Side-chain preferences of a minibinder against 4-oxalocrotonate tautomerase

A loop threonine, lying just ahead of a helix and surrounded by binder side chains, was the most distinctive residue of the site studied on 4-oxalocrotonate tautomerase. The binder was a 64-residue miniprotein that faced this site with two helices.

Target sequence: MPHIAIQLSGPRHAERQQQISQAIAQLTQDILGKRPEVIAIAFTQVAAQDWWIAGQTLEELGQSAFQLDISITDETNTKAEKARYLQAVYDTMAGLMPKLHPVSYVHVIDARAAAYGYGGKTQEYRYHHG

Starting binder sequence: GLDELSEEDRREAVSVYKYHVYELRERAGDDPELVAAMSRDFARRIRESYGFFDAILFDFLRRQ

All structures were modelled, and every effect reported here rests on a computed assessment of the interface rather than on measurement.

In the starting complex, that threonine, Thr78, met binder Glu12 and Val16 from the first helix and Ser49 and Tyr50 from the second. Further along, the first helix reached target Arg35 and the C-terminal residues Arg126, Tyr127 and Gly130, while the second formed salt bridges with target Glu81 and Arg84. Each variant was made from the running best, initially this starting design, and compared with it.

1. The binder carrying E26M and R44H was predicted to match the running best in binding the target. On the first helix, Met26 rested against target Gly130 as the glutamate had. On the second, His44 gave up the arginine's marginal contact with target Asp30, and the salt bridge between binder Glu48 and target Arg84 also disappeared. Neither substitution was kept.

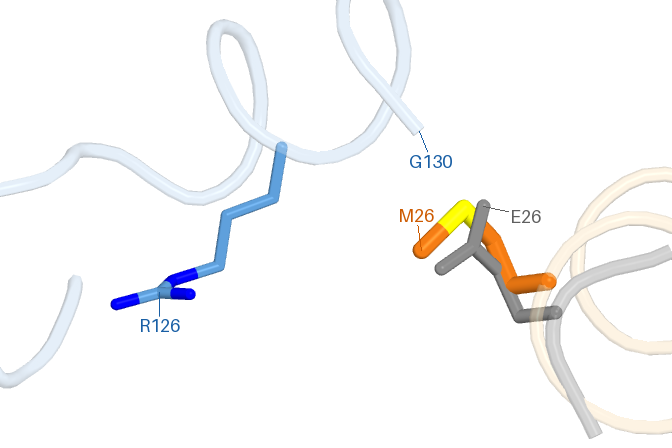
The E26M substitution beside target Arg126 and Gly130, with the old side chain in gray, the new one in orange and target residues in blue. In every panel, a dashed line is a polar contact in that particular model; the text follows the consensus of the predictions, so the two can differ.

2. Swapped into the running best, E48Y did not alter predicted binding. Glu48, on the second helix, had held target Arg84 through a salt bridge and a backbone hydrogen bond. Tyr48 instead lay against target Ala80 and Arg84, and binder Arg45 gained packing with target Glu81. The new packing may have offset the lost polar bonds, but the substitution was not retained.

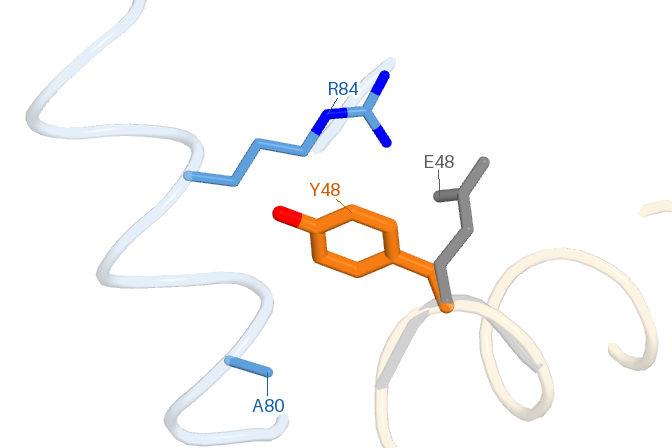
The E48Y substitution with target Ala80 and Arg84.

3. The variant with R44P and E48Q underperformed the running best in modelled binding. Gln48 still hydrogen-bonded to target Arg84, although without a salt bridge, and Pro44 lost the faint contact with target Asp30. Binder Ser15 gained a hydrogen bond to the backbone of target Glu75. Proline could have strained the second helix, but the two substitutions were not separated here, and both were dropped.

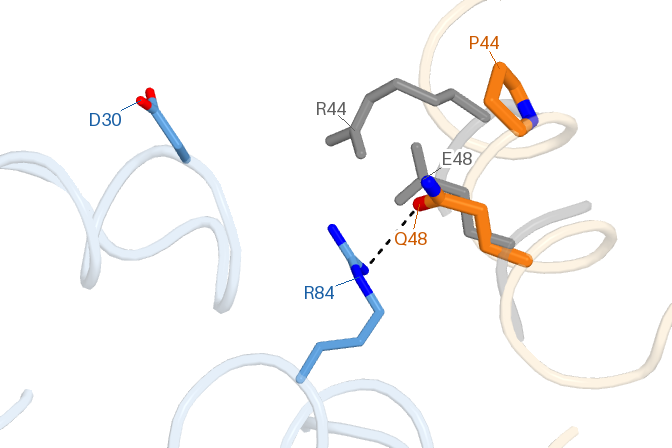
The E48Q and R44P substitutions with target Asp30 and Arg84.

4. The binder carrying E12H fell far below the running best in predicted binding. Glu12, on the first helix, had leaned on target Thr78 and hydrogen-bonded to the backbone of Lys79, whereas the histidine variant could not be placed reliably. A carboxylate is well suited to the exposed backbone amides at the start of a helix, a role that histidine probably could not fill.

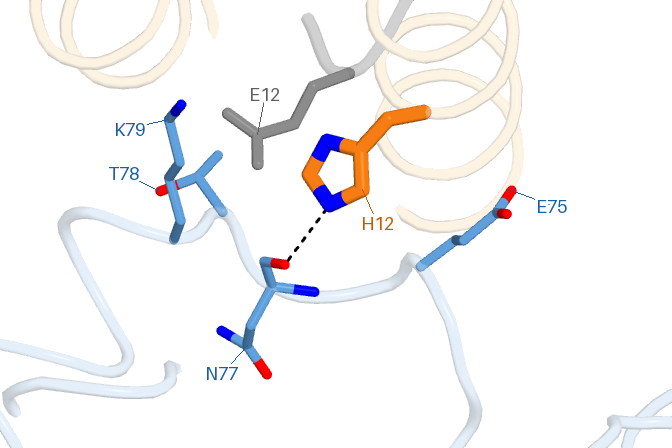
The E12H substitution with target Glu75, Asn77, Thr78 and Lys79.

5. Introduced into the running best, V16L impaired computed binding. Val16, on the first helix, had touched target Thr76, Asn77 and Thr78, while Leu16 reached only Thr78. Since both side chains are hydrophobic, the difference probably lay in shape, with the compact valine fitting the loop more closely.

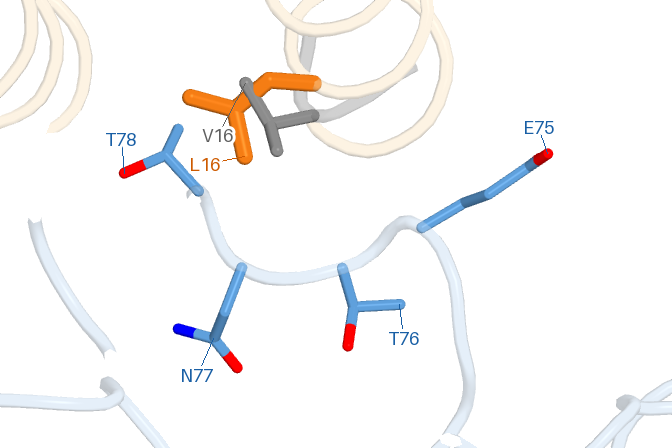
The V16L substitution with target Glu75, Thr76, Asn77 and Thr78.

6. Predicted binding of the variant with R25K and E26D paralleled that of the running best. On the first helix, Lys25 lost the arginine's hydrogen bond to the backbone of target Tyr127, and Asp26 exchanged contact with target Gly130 for a salt bridge with Arg35. Binder Arg44 also gained a hydrogen bond to the backbone of target Asp30. Gains and losses may have cancelled, and the running best was unchanged.

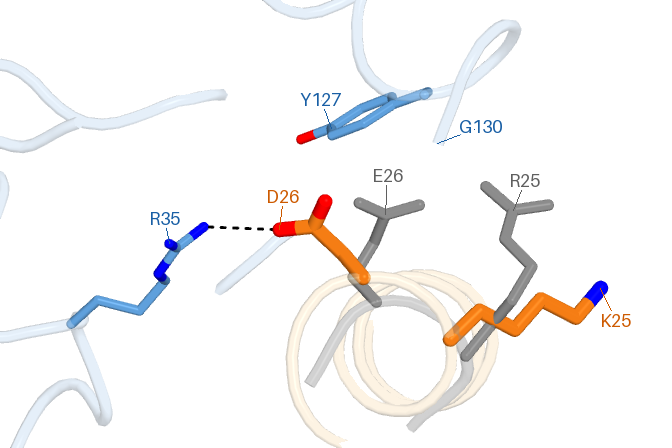
The E26D and R25K substitutions with target Arg35, Tyr127 and Gly130.

7. The binder carrying E12L and Y22F was predicted to underperform the running best. Glu12 had engaged target Thr78 and Lys79, and Tyr22, further along the same helix, had lain against target Arg126 and Tyr127. Neither replacement could be positioned with confidence. Leucine cannot reproduce the glutamate's hydrogen bond, which offers one explanation, although removing the tyrosine hydroxyl may also have mattered.

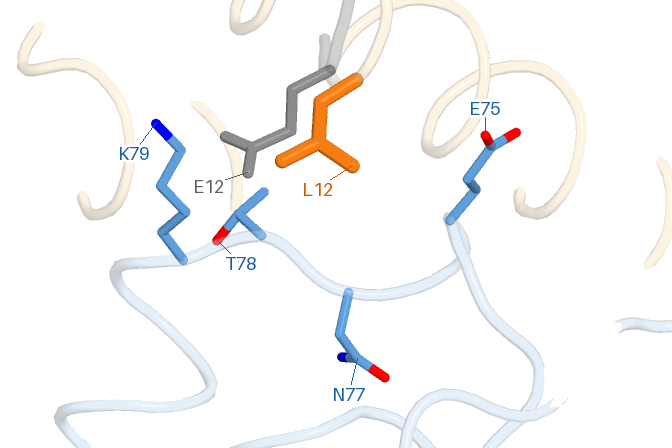
The E12L substitution with target Glu75, Asn77, Thr78 and Lys79.

8. Swapped into the running best, R27Y boosted predicted binding. Arg27, on the first helix, had pressed against target Arg35, bringing two positive charges together. Tyr27 preserved the packing with a neutral aromatic ring, so relief of repulsion was the likely benefit. Binder Ser15 and Arg44 also gained hydrogen bonds to the backbones of target Glu75 and Asp30, respectively. This variant became the running best.

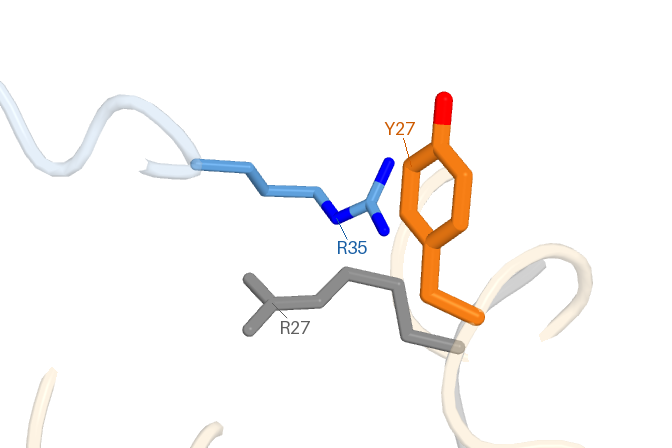
The R27Y substitution with target Arg35.

9. The E26R variant's modelled binding was level with that of the running best. Arg26 stayed against target Gly130 and added a hydrogen bond to its backbone, while binder Asp9 formed a salt bridge with target Lys79. However, the hydrogen bonds just acquired by binder Ser15 and Arg44 were lost, perhaps balancing these gains. The variant was set aside.

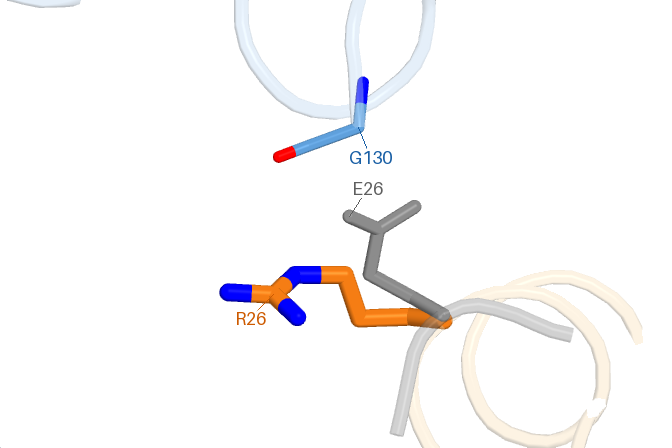
The E26R substitution with target Gly130.

10. The binder carrying E12Q and Y22E was computed to bind less well than the running best. Gln12 kept the glutamate's contacts and added a hydrogen bond to the backbone of target Asn77. Glu22 retained target Tyr127 but lost Arg126, while binder Tyr19 and Glu23 gained contacts with target Glu75 and Tyr127, respectively. Losing the charge at position 12, the ring at position 22, or both may have outweighed these additions.

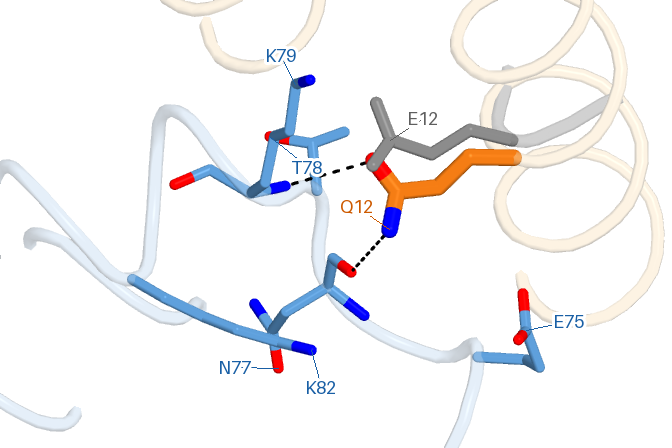
The E12Q substitution with target Glu75, Asn77, Thr78, Lys79 and Lys82.

11. Introduced together, E8D and R45P severely impaired predicted binding and left no dependable model of the complex. Glu8, on the first helix, had only grazed target Lys79. Arg45, on the second, had touched target Gly33, hydrogen-bonded to the backbone of Thr76 and formed a salt bridge with Glu81. Replacing so connected a residue with a helix-breaking proline was the likelier cause, although it was not tested alone.

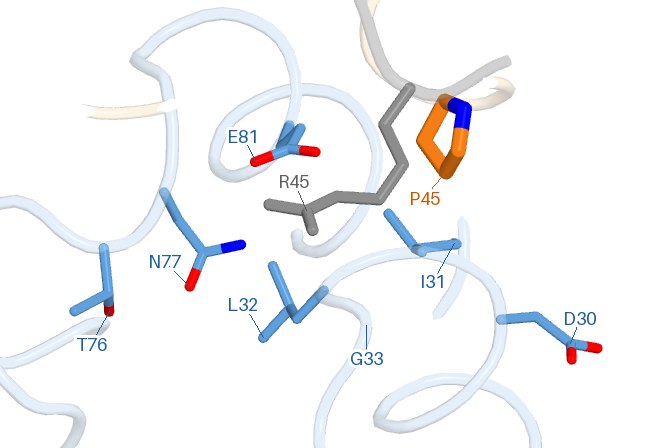
The R45P substitution, laid onto the earlier design's pose, with target Asp30, Ile31, Leu32, Gly33, Thr76, Asn77 and Glu81.

12. The Y22R variant trailed the running best in predicted binding. Arg22 maintained the tyrosine's contact with target Tyr127 but not with Arg126, and binder Ser15 lost its hydrogen bond to target Glu75. Glutamate at this position had also lost Arg126, which suggested that the patch preferred an aromatic ring to a side chain of either charge.

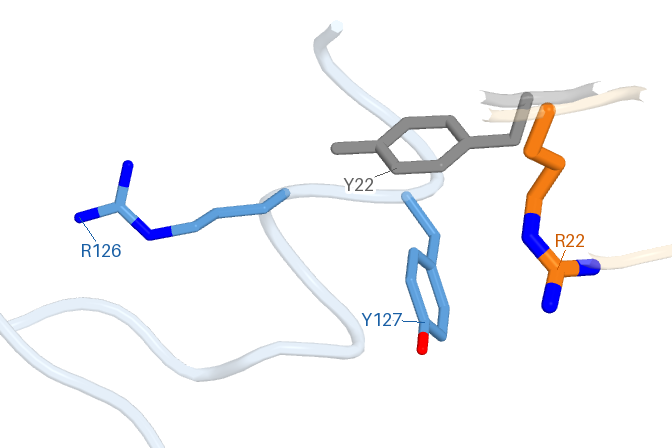
The Y22R substitution with target Arg126 and Tyr127.

13. The binder carrying E12W and S49L was predicted to bind far less well than the running best, and its placement on the target was uncertain. Glu12 and Ser49 had both contacted target Thr78, from different helices, with the serine hydrogen-bonding to it. Bulky, largely nonpolar replacements probably crowded the threonine and removed polar bonds, although their separate contributions could not be resolved.

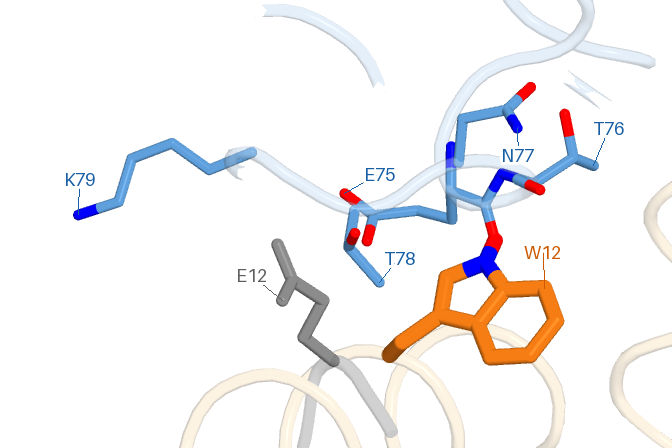
The E12W substitution with target Glu75, Thr76, Asn77, Thr78 and Lys79.

14. Swapped into the running best, S49V sharply reduced modelled binding. Val49 touched target Ala80 and Glu81 as well as Thr78, but lacked the serine's hydrogen bond to the threonine. Binder Tyr50 also lost contact with Thr78, and binder Ser15 lost its hydrogen bond to target Glu75. A small hydroxyl-bearing side chain appeared to be worth more here than wider nonpolar contact.

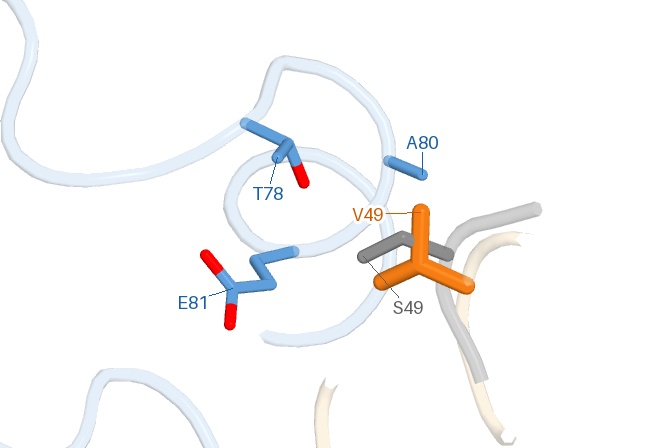
The S49V substitution with target Thr78, Ala80 and Glu81.

15. The R44P variant's predicted binding fell far short of the running best. Arg44 had hydrogen-bonded to the backbone of target Asp30, and with proline no trustworthy arrangement emerged. Proline had also accompanied a decline in variant 3, when that bond was not there to lose, so distortion of the second helix probably contributed.

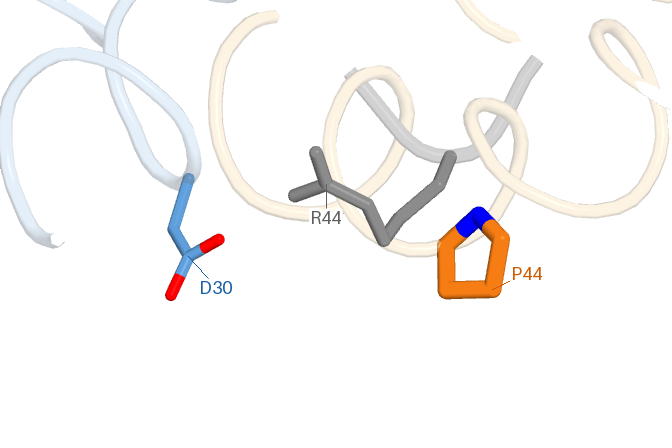
The R44P substitution, laid onto the earlier design's pose, with target Asp30.

16. The binder carrying E26R and E48N outperformed the running best in predicted binding. Arg26 again added a hydrogen bond to the backbone of target Gly130. Asn48 kept its own backbone bonded to target Arg84 but gave up the salt bridge, and binder Ser15 lost its hydrogen bond to target Glu75. Because E26R alone had been neutral, the gain seemed to require Asn48, by itself or with Arg26, though the contacts did not explain why. Both substitutions were carried forward.

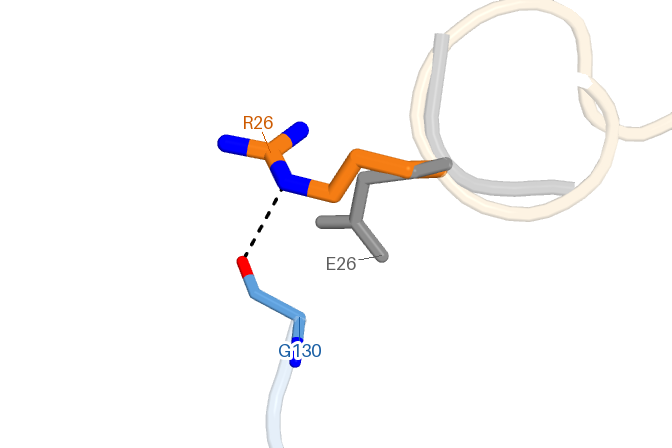
The E26R substitution with target Gly130.

17. Placed in the new running best, I46M left computed binding about the same. Neither isoleucine nor methionine at this second-helix position made a stable contact with the target, although binder Val16 gained contact with target Thr76. The position appeared to tolerate a similar hydrophobic residue, and the isoleucine was retained.

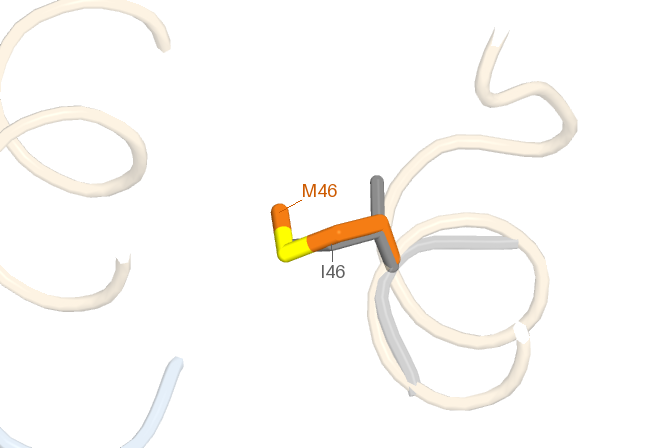
The I46M substitution, with no target residue near enough to be drawn.

18. The variant with Y19L and Y50L greatly underperformed the running best in predicted binding. Tyr19, on the first helix, had spanned target Thr76 and Tyr127, and Tyr50, on the second, had rested on target Thr78. With the leucines, the binder had no well-defined position. They probably lacked the reach and flat surface of the rings, but the loss could not be assigned to either one.

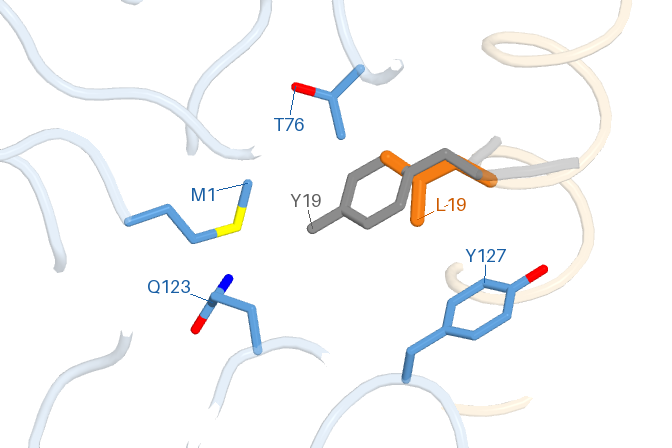
The Y19L substitution with target Met1, Thr76, Gln123 and Tyr127.

The best design overall was variant 16, which differed from the start by E26R, R27Y and E48N. Its interface was modelled with confidence, and its predicted binding was far better than that of the starting design.

Final binder sequence: GLDELSEEDRREAVSVYKYHVYELRRYAGDDPELVAAMSRDFARRIRNSYGFFDAILFDFLRRQ

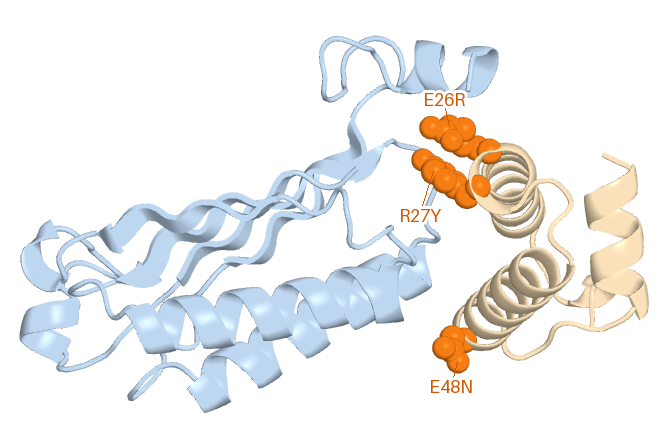
The whole final complex, with the target in pale blue, the binder in pale orange and the side chains that differ from the start as orange spheres.

Taken together, the predictions favored a close, partly polar fit around target Thr78. On the binder, this meant a glutamate at position 12 to bond with the target backbone, a compact valine at 16 and a small, hydrogen-bonding serine at 49. Binder Tyr19, Arg45 and Tyr50 also appeared to carry this part of the interface, although they were changed only in double substitutions. Away from the loop, the predictions favored tyrosine at binder position 22, against target Arg126 and Tyr127, and at position 27, against target Arg35. Binder positions 26 and 48 accepted several side chains, with arginine and asparagine together faring best, and a salt bridge to target Arg84 was dispensable. The predictions argued against a positive charge at binder position 27, either charge at 22, larger side chains at 12, 16 or 49, and proline in the second helix.